Student: The target is large ribosomal subunit protein uL29 from Chlamydiia bacterium.

Target sequence: MSRATELRDQTVEELEATASDLYKELFGLRNTIKGTGARAEKPHLFKEKRQAIARIHTVLREKKKAMSGA

Starting antibody Fv, numbered sequentially along each chain: VH: EVQLLESGGRLVQPGGSLTLSCAASGFTFSDASMSWLRQAPGKGLEWVSGISAIFLLEYYAASVKGRFTISRDNSKNTLYLQMNSLTADDTAVYYCAKGDGSGPLPGVFGYWGQGTLVTVSS VL: DIQMTQSPSTLSASVGDRVNITCRASQSIKNKLAWYQQKPGKAPKFLMYKASNLNTGVPSRFSGSGSGTEFTLTISSLQPDDFATYYCQHYYNDLLTFGQGTKVEIK

Predicted starting complex, target first:
Amino acid sequence: MSRATELRDQTVEELEATASDLYKELFGLRNTIKGTGARAEKPHLFKEKRQAIARIHTVLREKKKAMSGA
Amino acid sequence: EVQLLESGGRLVQPGGSLTLSCAASGFTFSDASMSWLRQAPGKGLEWVSGISAIFLLEYYAASVKGRFTISRDNSKNTLYLQMNSLTADDTAVYYCAKGDGSGPLPGVFGYWGQGTLVTVSS
Amino acid sequence: DIQMTQSPSTLSASVGDRVNITCRASQSIKNKLAWYQQKPGKAPKFLMYKASNLNTGVPSRFSGSGSGTEFTLTISSLQPDDFATYYCQHYYNDLLTFGQGTKVEIK
């Protein structure tokens, strides 16, 4: 998919920075939920961010394999 | 404020092994990617190895791959370089470097230690 | 690996001179280039990133230009503190490489 292709063009450091931002966003969403005691206001945002992090993990595993072969 | 202090450099015989350490302070160590670089006497800079902050991915220059291992202990704010199968070509001052914490870009070395000398000689 | 080649290897200049140092990449690195300054017996000092963006505290007489494969570091009016060796470095991919260095010496 075009999103995964874009990630593969990034460096490890760029992907790490994106992941850091995504983790901060997830933390903010969790705090909002805890503060209200209600269901997540936009549950699809949790899923989207977790999936984005998972895609980053996949790309980093690919890069690790490519580096170990060199 | 940011301080990096390398140690462990010494004279070793060819084929030998050595572990370098870098003590870090003045920043949140676990948030930073870290690298080792080196400079042979009278020569230019060479990037040797790096380790990422979140996923702890290790990467190596071709000249050291399979012989050197980078690692970090975030509880001790310490970066390590295990060097095996050393040759005379590995003689250099080794620098610990932090990715640029003040700039917007990964992949640059904003802060450097003063270096530790490794000499590989019979 | 992307090879970085600097020219000249050594440059003689006087205080007040305009100095240009060239860095060439073996393939396009877009603008992902950094410059460093190193004095004898000292660790390198980070000068600029993205080919032209100065690091905090770097004097405005330093400037950078270029993209793709050719880059230039310029010192508009050389000062005594600027006699040093300068290195370029790409960060376009995960295998980082430096130029071989340009030594700026007093004429």

Every structure and every effect on binding here is a computed prediction, not a measurement.

What does the first trial, light-chain Y92K, do?

Tutor: Light-chain Tyr92, in CDR-L3, only grazes target Thr11. The calculation has no real preference, so the starting design remains the parent, the best design so far. Lysine grazes the same residue, and probably neither side chain reaches far enough to matter.

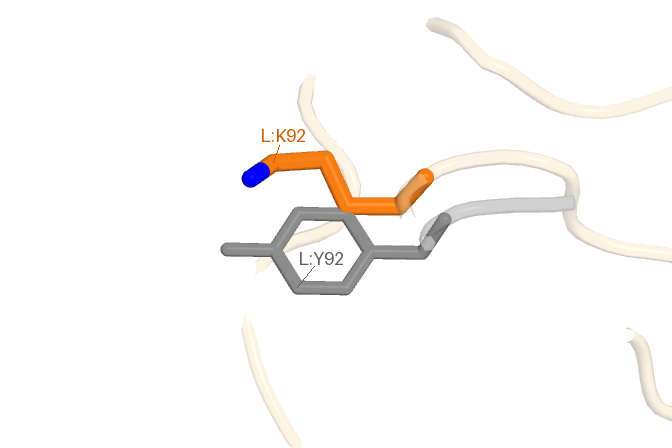
Light-chain Y92K, with the old side chain gray and the new one orange; target residues, blue in close-ups, are too distant to appear. Each close-up shows one of several predicted models, with close polar atoms joined by dashes; the text counts only contacts that most of the models share.

Student: What about heavy-chain G101P?

Tutor: Gly101, in CDR-H3, has no consistent contact with the target. The mutant is superior by the score and becomes the parent. Proline makes no consistent contact either, so contacts don't explain the gain, though its ring may restrict the loop to a useful shape.

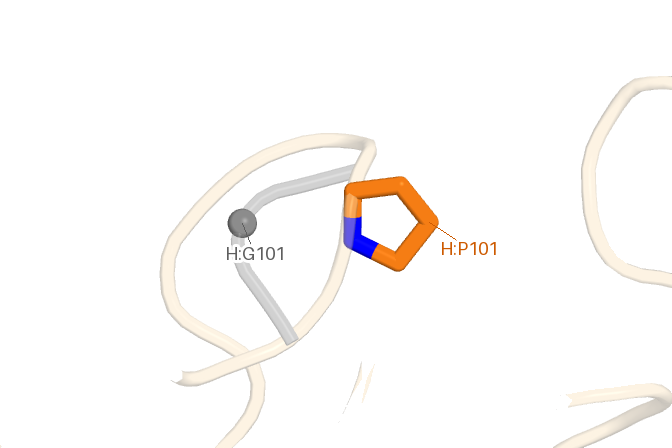
Heavy-chain G101P, with no target residue near enough to draw.

Student: And the same substitution nearby, heavy-chain G103P?

Tutor: Gly103 also lacks a regular partner on the target. This trial comes out level, and the parent stays. Proline gains no contact, and any stiffening here appears to be of little consequence.

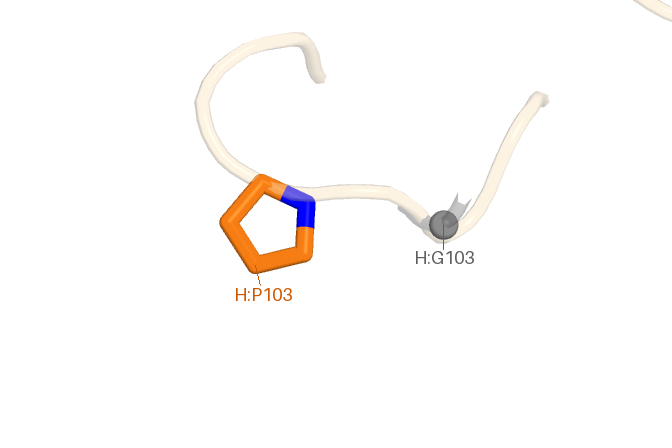
Heavy-chain G103P, with the parent overlaid on the new pose.

Student: How does heavy-chain I54Q fare?

Tutor: Ile54, in CDR-H2, lies against target Glu16, Ala19, Ser20 and Tyr23, and its backbone hydrogen-bonds to Glu16. The calculation disfavors the mutation, so isoleucine stays. Glutamine keeps that bond and adds one to the backbone of target Glu16, but leaves the other helix residues. Heavy-chain Ser52 and Phe55 lose some packing too. An extra polar bond seemingly cannot replace a branched hydrophobic side chain covering the helix.

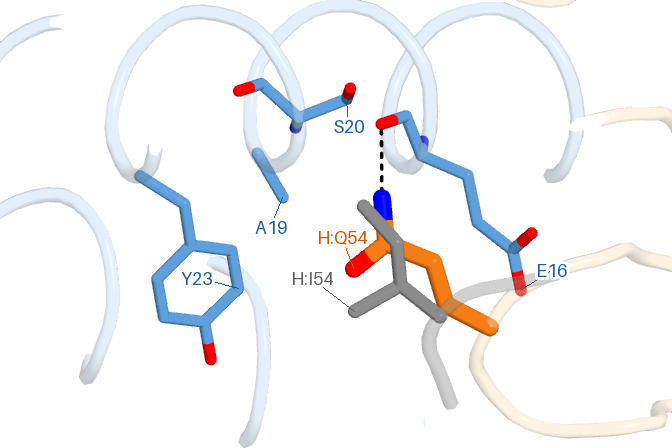
Heavy-chain I54Q beside target Glu16, Ala19, Ser20 and Tyr23.

Student: Suppose heavy-chain L56F and L57H come with light-chain N93D.

Tutor: Heavy-chain Leu56 brushes target Glu16, heavy-chain Leu57 rests on target Val12 and Lys64, and light-chain Asn93 skims target Thr11. The combination is far inferior by the score and is dropped. No reliable binding arrangement emerges, so there are no new contacts to read. A polar histidine may suit target Val12 poorly, but any of these mutations could be responsible.

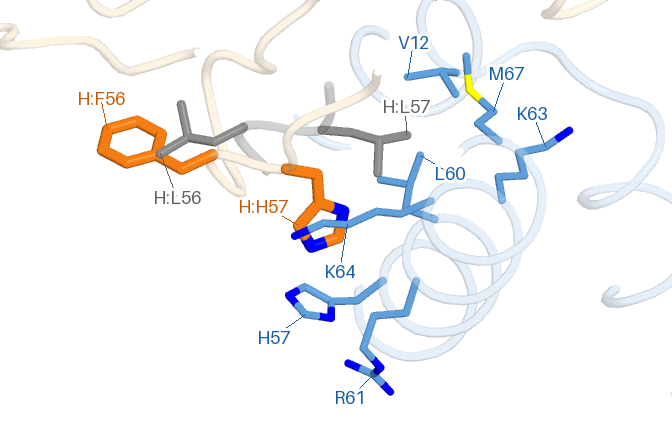
Heavy-chain L56F and L57H, with target residues including Val12, Leu60 and Lys64.

Student: What about heavy-chain F55W and L57I with light-chain N93S?

Tutor: Heavy-chain Phe55 sits against target Ala19, Ile56, His57 and Leu60, with its backbone bonded to Glu16. The other two residues make the contacts just described. This set is favored by the calculation, and all three mutations enter the parent.

Tryptophan keeps phenylalanine's contacts, adds packing against target Glu16 and Ile53, and hydrogen-bonds to target His57. Heavy-chain Ile57 adds target Leu60, while light-chain Ser93 still only skims target Thr11. Fuller coverage of this largely hydrophobic helical surface is a plausible reason, although no mutation can take the credit alone.

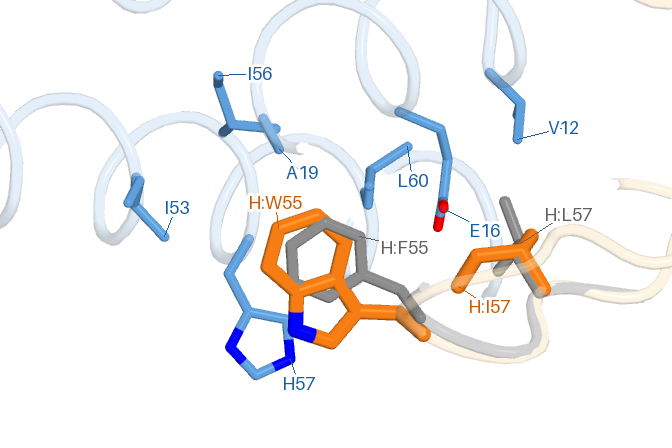
Heavy-chain F55W and L57I among target Val12, Glu16, Ala19, Ile53, Ile56, His57 and Leu60.

Student: And heavy-chain I57T with light-chain Y91Q and D94N?

Tutor: Heavy-chain Ile57 contacts target Val12, Leu60 and Lys64, while light-chain Tyr91 just reaches target Thr11. Light-chain Asp94 nestles against target Thr11 and Val12, hydrogen-bonds to the Val12 backbone and forms a salt bridge with Lys63. The calculation strongly disfavors this variant, and the parent stands. The variant has no dependable placement on the target. Losing hydrophobic bulk or the salt bridge could each contribute, but the trial cannot separate them.

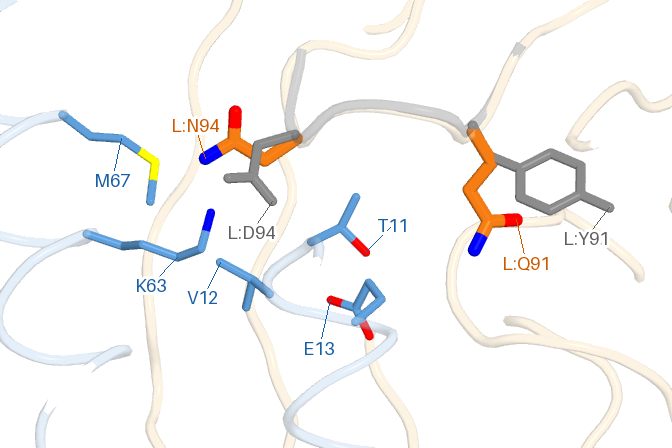
Light-chain Y91Q and D94N overlaid on the parent's pose, near target Thr11, Val12, Glu13, Lys63 and Met67.

Student: What happens with heavy-chain S33D?

Tutor: Ser33, in CDR-H1, hydrogen-bonds to target Glu13. By the score, aspartate is much inferior, so serine stays. The prediction settles on no convincing complex. The site may have little room for a larger side chain, and a negative charge beside glutamate could add repulsion.

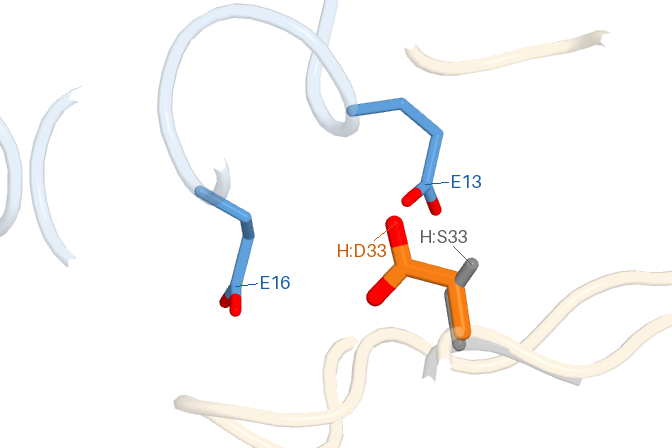
Heavy-chain S33D overlaid on the parent's pose, near target Glu13 and Glu16.

Student: And aspartate elsewhere, as in heavy-chain P104D?

Tutor: Pro104, in CDR-H3, makes no lasting target contact. The result is essentially a tie, leaving the parent unchanged. Aspartate finds no partner either, which may be why its charge is tolerated.

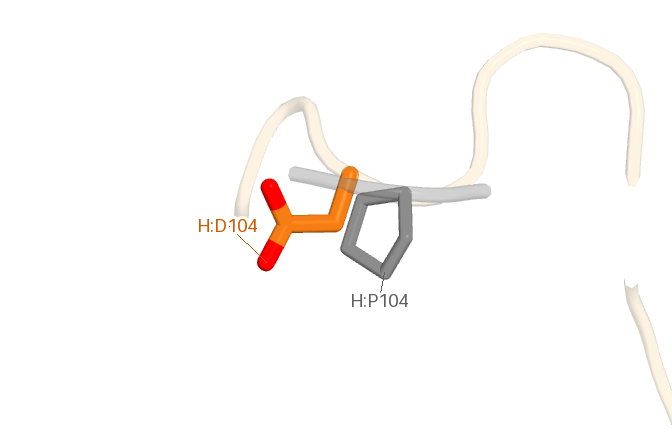
Heavy-chain P104D, with no target residue within drawing range.

Student: What does heavy-chain Y59G do?

Tutor: Tyr59, in CDR-H2, leans on target Val12, Glu13 and Met67 and hydrogen-bonds to Glu13. The score hardly distinguishes mutant from parent, so tyrosine is retained. Glycine keeps none of those interactions, so the contacts don't explain the tie. A residue can look well connected and still be dispensable in the prediction.

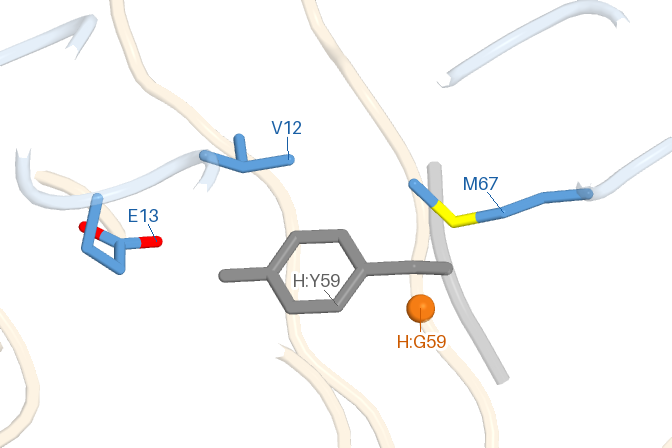
Heavy-chain Y59G beside target Val12, Glu13 and Met67.

Student: How about a positive charge, with heavy-chain S33K?

Tutor: This again replaces the serine bonded to target Glu13. Lysine is heavily disfavored by the calculation and is discarded. Although a salt bridge might seem possible, no trustworthy pose appears. With both charges faring badly, size is the likelier constraint.

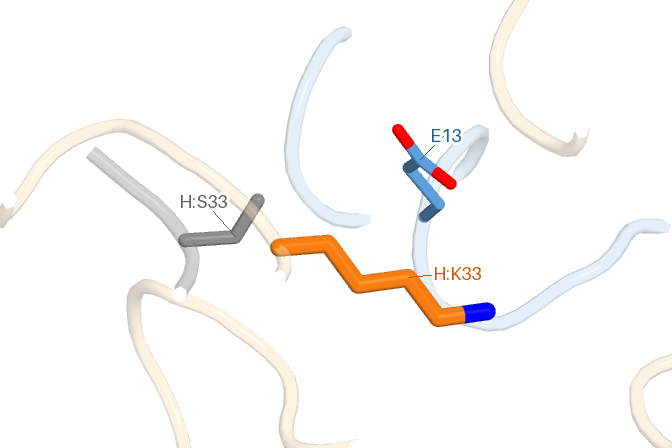
Heavy-chain S33K near target Glu13.

Student: What if heavy-chain S33R, S52N and G107D are combined?

Tutor: Heavy-chain Ser33 bonds to target Glu13, which heavy-chain Gly107 in CDR-H3 lightly touches. Heavy-chain Ser52, in CDR-H2, sits against target Glu16 and hydrogen-bonds to it. The variant is inferior by a wide margin in the score, and the parent remains.

Arginine lies against target Glu13 without a salt bridge, and the new aspartate brings a like charge close to that glutamate. Asparagine still bonds to target Glu16 and now touches Val12. Heavy-chain Trp55 gains target Arg61, but heavy-chain Ile54 loses target Ala19, Ser20 and Tyr23. Crowding and repulsion may together unseat CDR-H2.

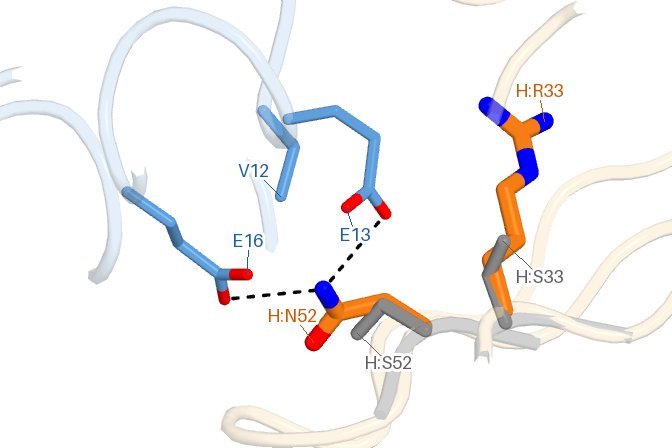
Heavy-chain S33R and S52N near target Val12, Glu13 and Glu16, with the parent overlaid on the new pose.

Student: What comes of heavy-chain A53F?

Tutor: Ala53, in CDR-H2, offers only a backbone hydrogen bond to target Glu16. The calculation favors phenylalanine, which is carried into the parent. The bond survives, and the ring now rests on target Glu16 and Ser20. It probably covers helix surface that alanine is too short to reach.

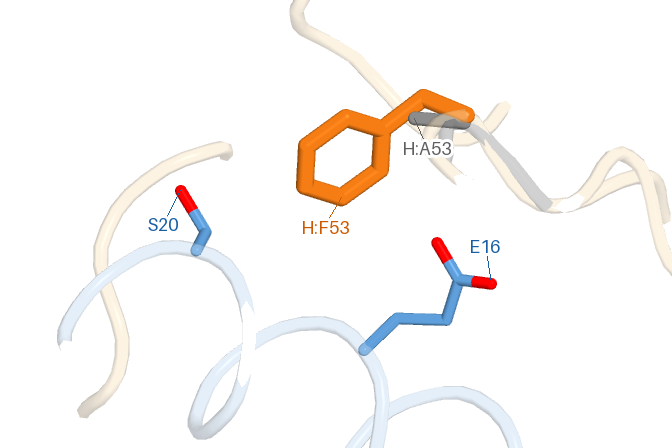
Heavy-chain A53F beside target Glu16 and Ser20.

Student: And heavy-chain W55Y with light-chain S93Q and D94N?

Tutor: Heavy-chain Trp55 spans target Ala19, Ile53, Ile56, His57 and Leu60. Light-chain Ser93 grazes target Thr11, and light-chain Asp94 holds target Thr11, Val12 and Lys63. This set proves greatly inferior by the score and is not kept.

Tyrosine hydrogen-bonds to target Tyr23 but gives up Ala19, Ile53, Ile56 and the bond to His57. Asparagine trades the salt bridge with target Lys63 for a hydrogen bond, touches Met67 and releases Thr11 and Val12. Light-chain Gln93 and Lys30 both gain target Asp9, while heavy-chain Ile54 loses target Ala19 and Tyr23. The gains apparently cannot offset the lost packing and anchoring, though the blame cannot be assigned to one mutation.

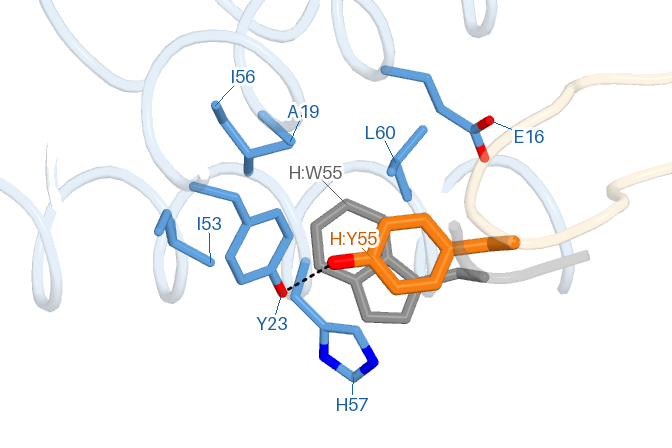
Heavy-chain W55Y among target Glu16, Ala19, Tyr23, Ile53, Ile56, His57 and Leu60.

Student: What about light-chain D94P alone?

Tutor: Asp94, in CDR-L3, links the backbone of target Val12 with the charge of target Lys63. Proline is sharply disfavored by the calculation, so aspartate stays. The ring touches target Val12, Lys63 and Met67 but makes neither polar interaction. The binder shifts, gaining contacts with target Lys64 and Met67, while heavy-chain Trp55 and Tyr59 lose their bonds to target Glu16 and Glu13. This suggests that the aspartate helps position the whole antibody, though proline may also distort the loop.

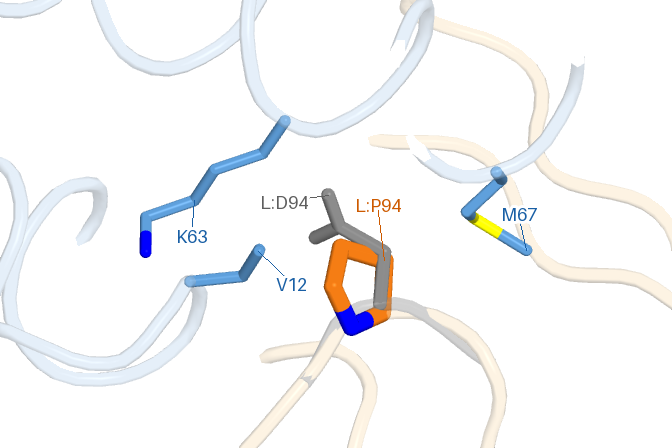
Light-chain D94P near target Val12, Lys63 and Met67, with the parent overlaid on the new pose.

Student: How does light-chain L96Y compare?

Tutor: Leu96, in CDR-L3, has no persistent target contact. The two designs are about equal by the score, and the parent is kept. Tyrosine touches and hydrogen-bonds to target Glu13, which also gains a bond from the heavy-chain Gly107 backbone but loses the one from heavy-chain Ser33. Light-chain Asp94 loses its packing against target Val12. The exchanges may simply cancel.

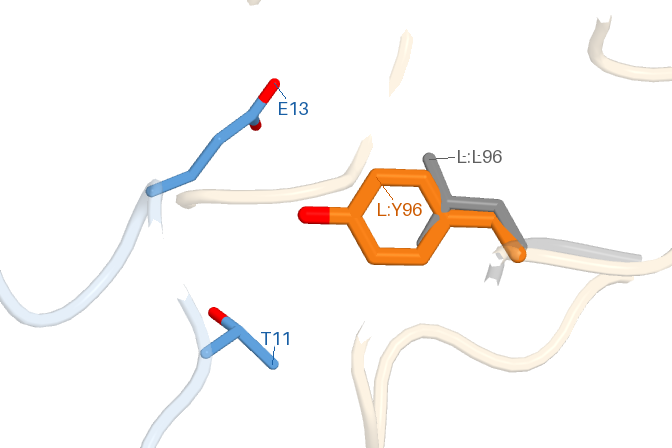
Light-chain L96Y beside target Thr11 and Glu13.

Student: And heavy-chain G103P on the current parent?

Tutor: Gly103 still has no regular target partner. The calculation is again indifferent, so glycine remains. Proline now just brushes target Asp21, presumably too lightly to count.

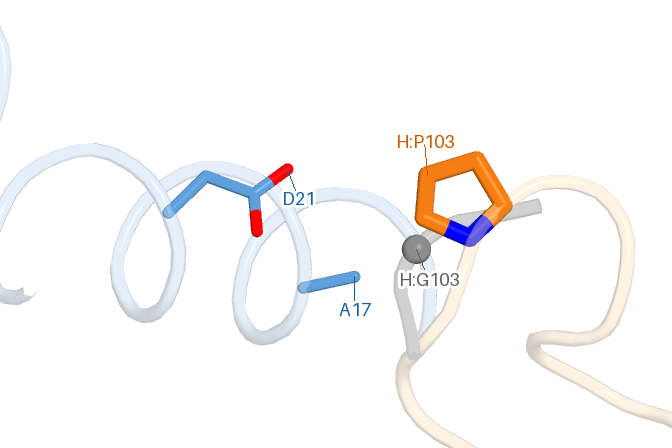
Heavy-chain G103P near target Ala17 and Asp21.

Student: What about heavy-chain S52A and L56G with light-chain D94N?

Tutor: Heavy-chain Ser52 lies against target Glu16 and hydrogen-bonds to it, while heavy-chain Leu56 only grazes it. Light-chain Asp94 rests on target Thr11 and Val12, bonds to the Val12 backbone and pairs with the charge of Lys63. The calculation strongly disfavors the combination, so the parent is unchanged. No credible pose emerges to show new contacts. Alanine lacks serine's hydroxyl, asparagine cannot form the salt bridge, and glycine may loosen CDR-H2. Any of these could contribute, and the trial does not tell them apart.

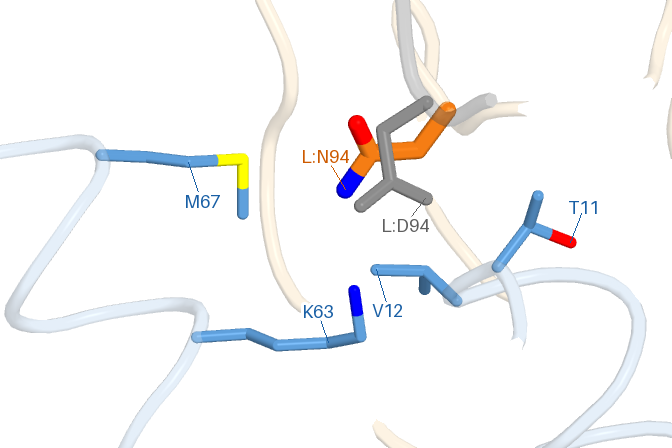
Light-chain D94N overlaid on the parent's pose, near target Thr11, Val12, Lys63 and Met67.

Student: Which design is best overall?

Tutor: The one carrying heavy-chain A53F, F55W, L57I and G101P with light-chain N93S. It is far superior to the start by the score, although its predicted interface is only moderately confident.

Final sequence: VH: EVQLLESGGRLVQPGGSLTLSCAASGFTFSDASMSWLRQAPGKGLEWVSGISFIWLIEYYAASVKGRFTISRDNSKNTLYLQMNSLTADDTAVYYCAKGDPSGPLPGVFGYWGQGTLVTVSS VL: DIQMTQSPSTLSASVGDRVNITCRASQSIKNKLAWYQQKPGKAPKFLMYKASNLNTGVPSRFSGSGSGTEFTLTISSLQPDDFATYYCQHYYSDLLTFGQGTKVEIK

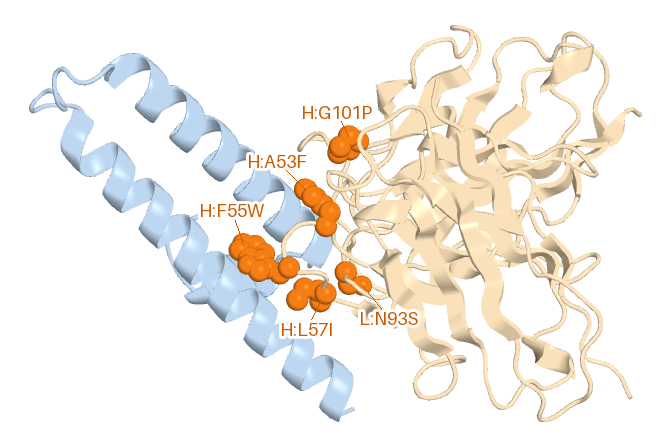
The final complex, with the target pale blue, the binder pale orange and side chains that differ from the start as orange spheres.

Student: So what does this target want from a binder?

Tutor: The predictions favor a hydrophobic CDR-H2 spread across the target's helices: an aromatic ring at heavy-chain position 53, branched aliphatic side chains at 54 and 57, and tryptophan at 55, with the choices at 55 and 57 supported only in combination. Heavy-chain Ser52 and the adjoining backbone hold target Glu16 through hydrogen bonds. The predictions also favor a small residue at heavy-chain 33 beside target Glu13, aspartate at light-chain 94 between target Val12 and Lys63, and proline at heavy-chain 101, perhaps for loop shape. Heavy-chain Pro106 and light-chain Lys32 contact target Glu14, but their importance is untested.

The predictions disfavor larger, charged residues at heavy-chain 33, replacing light-chain Asp94, and trading CDR-H2's hydrophobic coverage for extra polar contacts.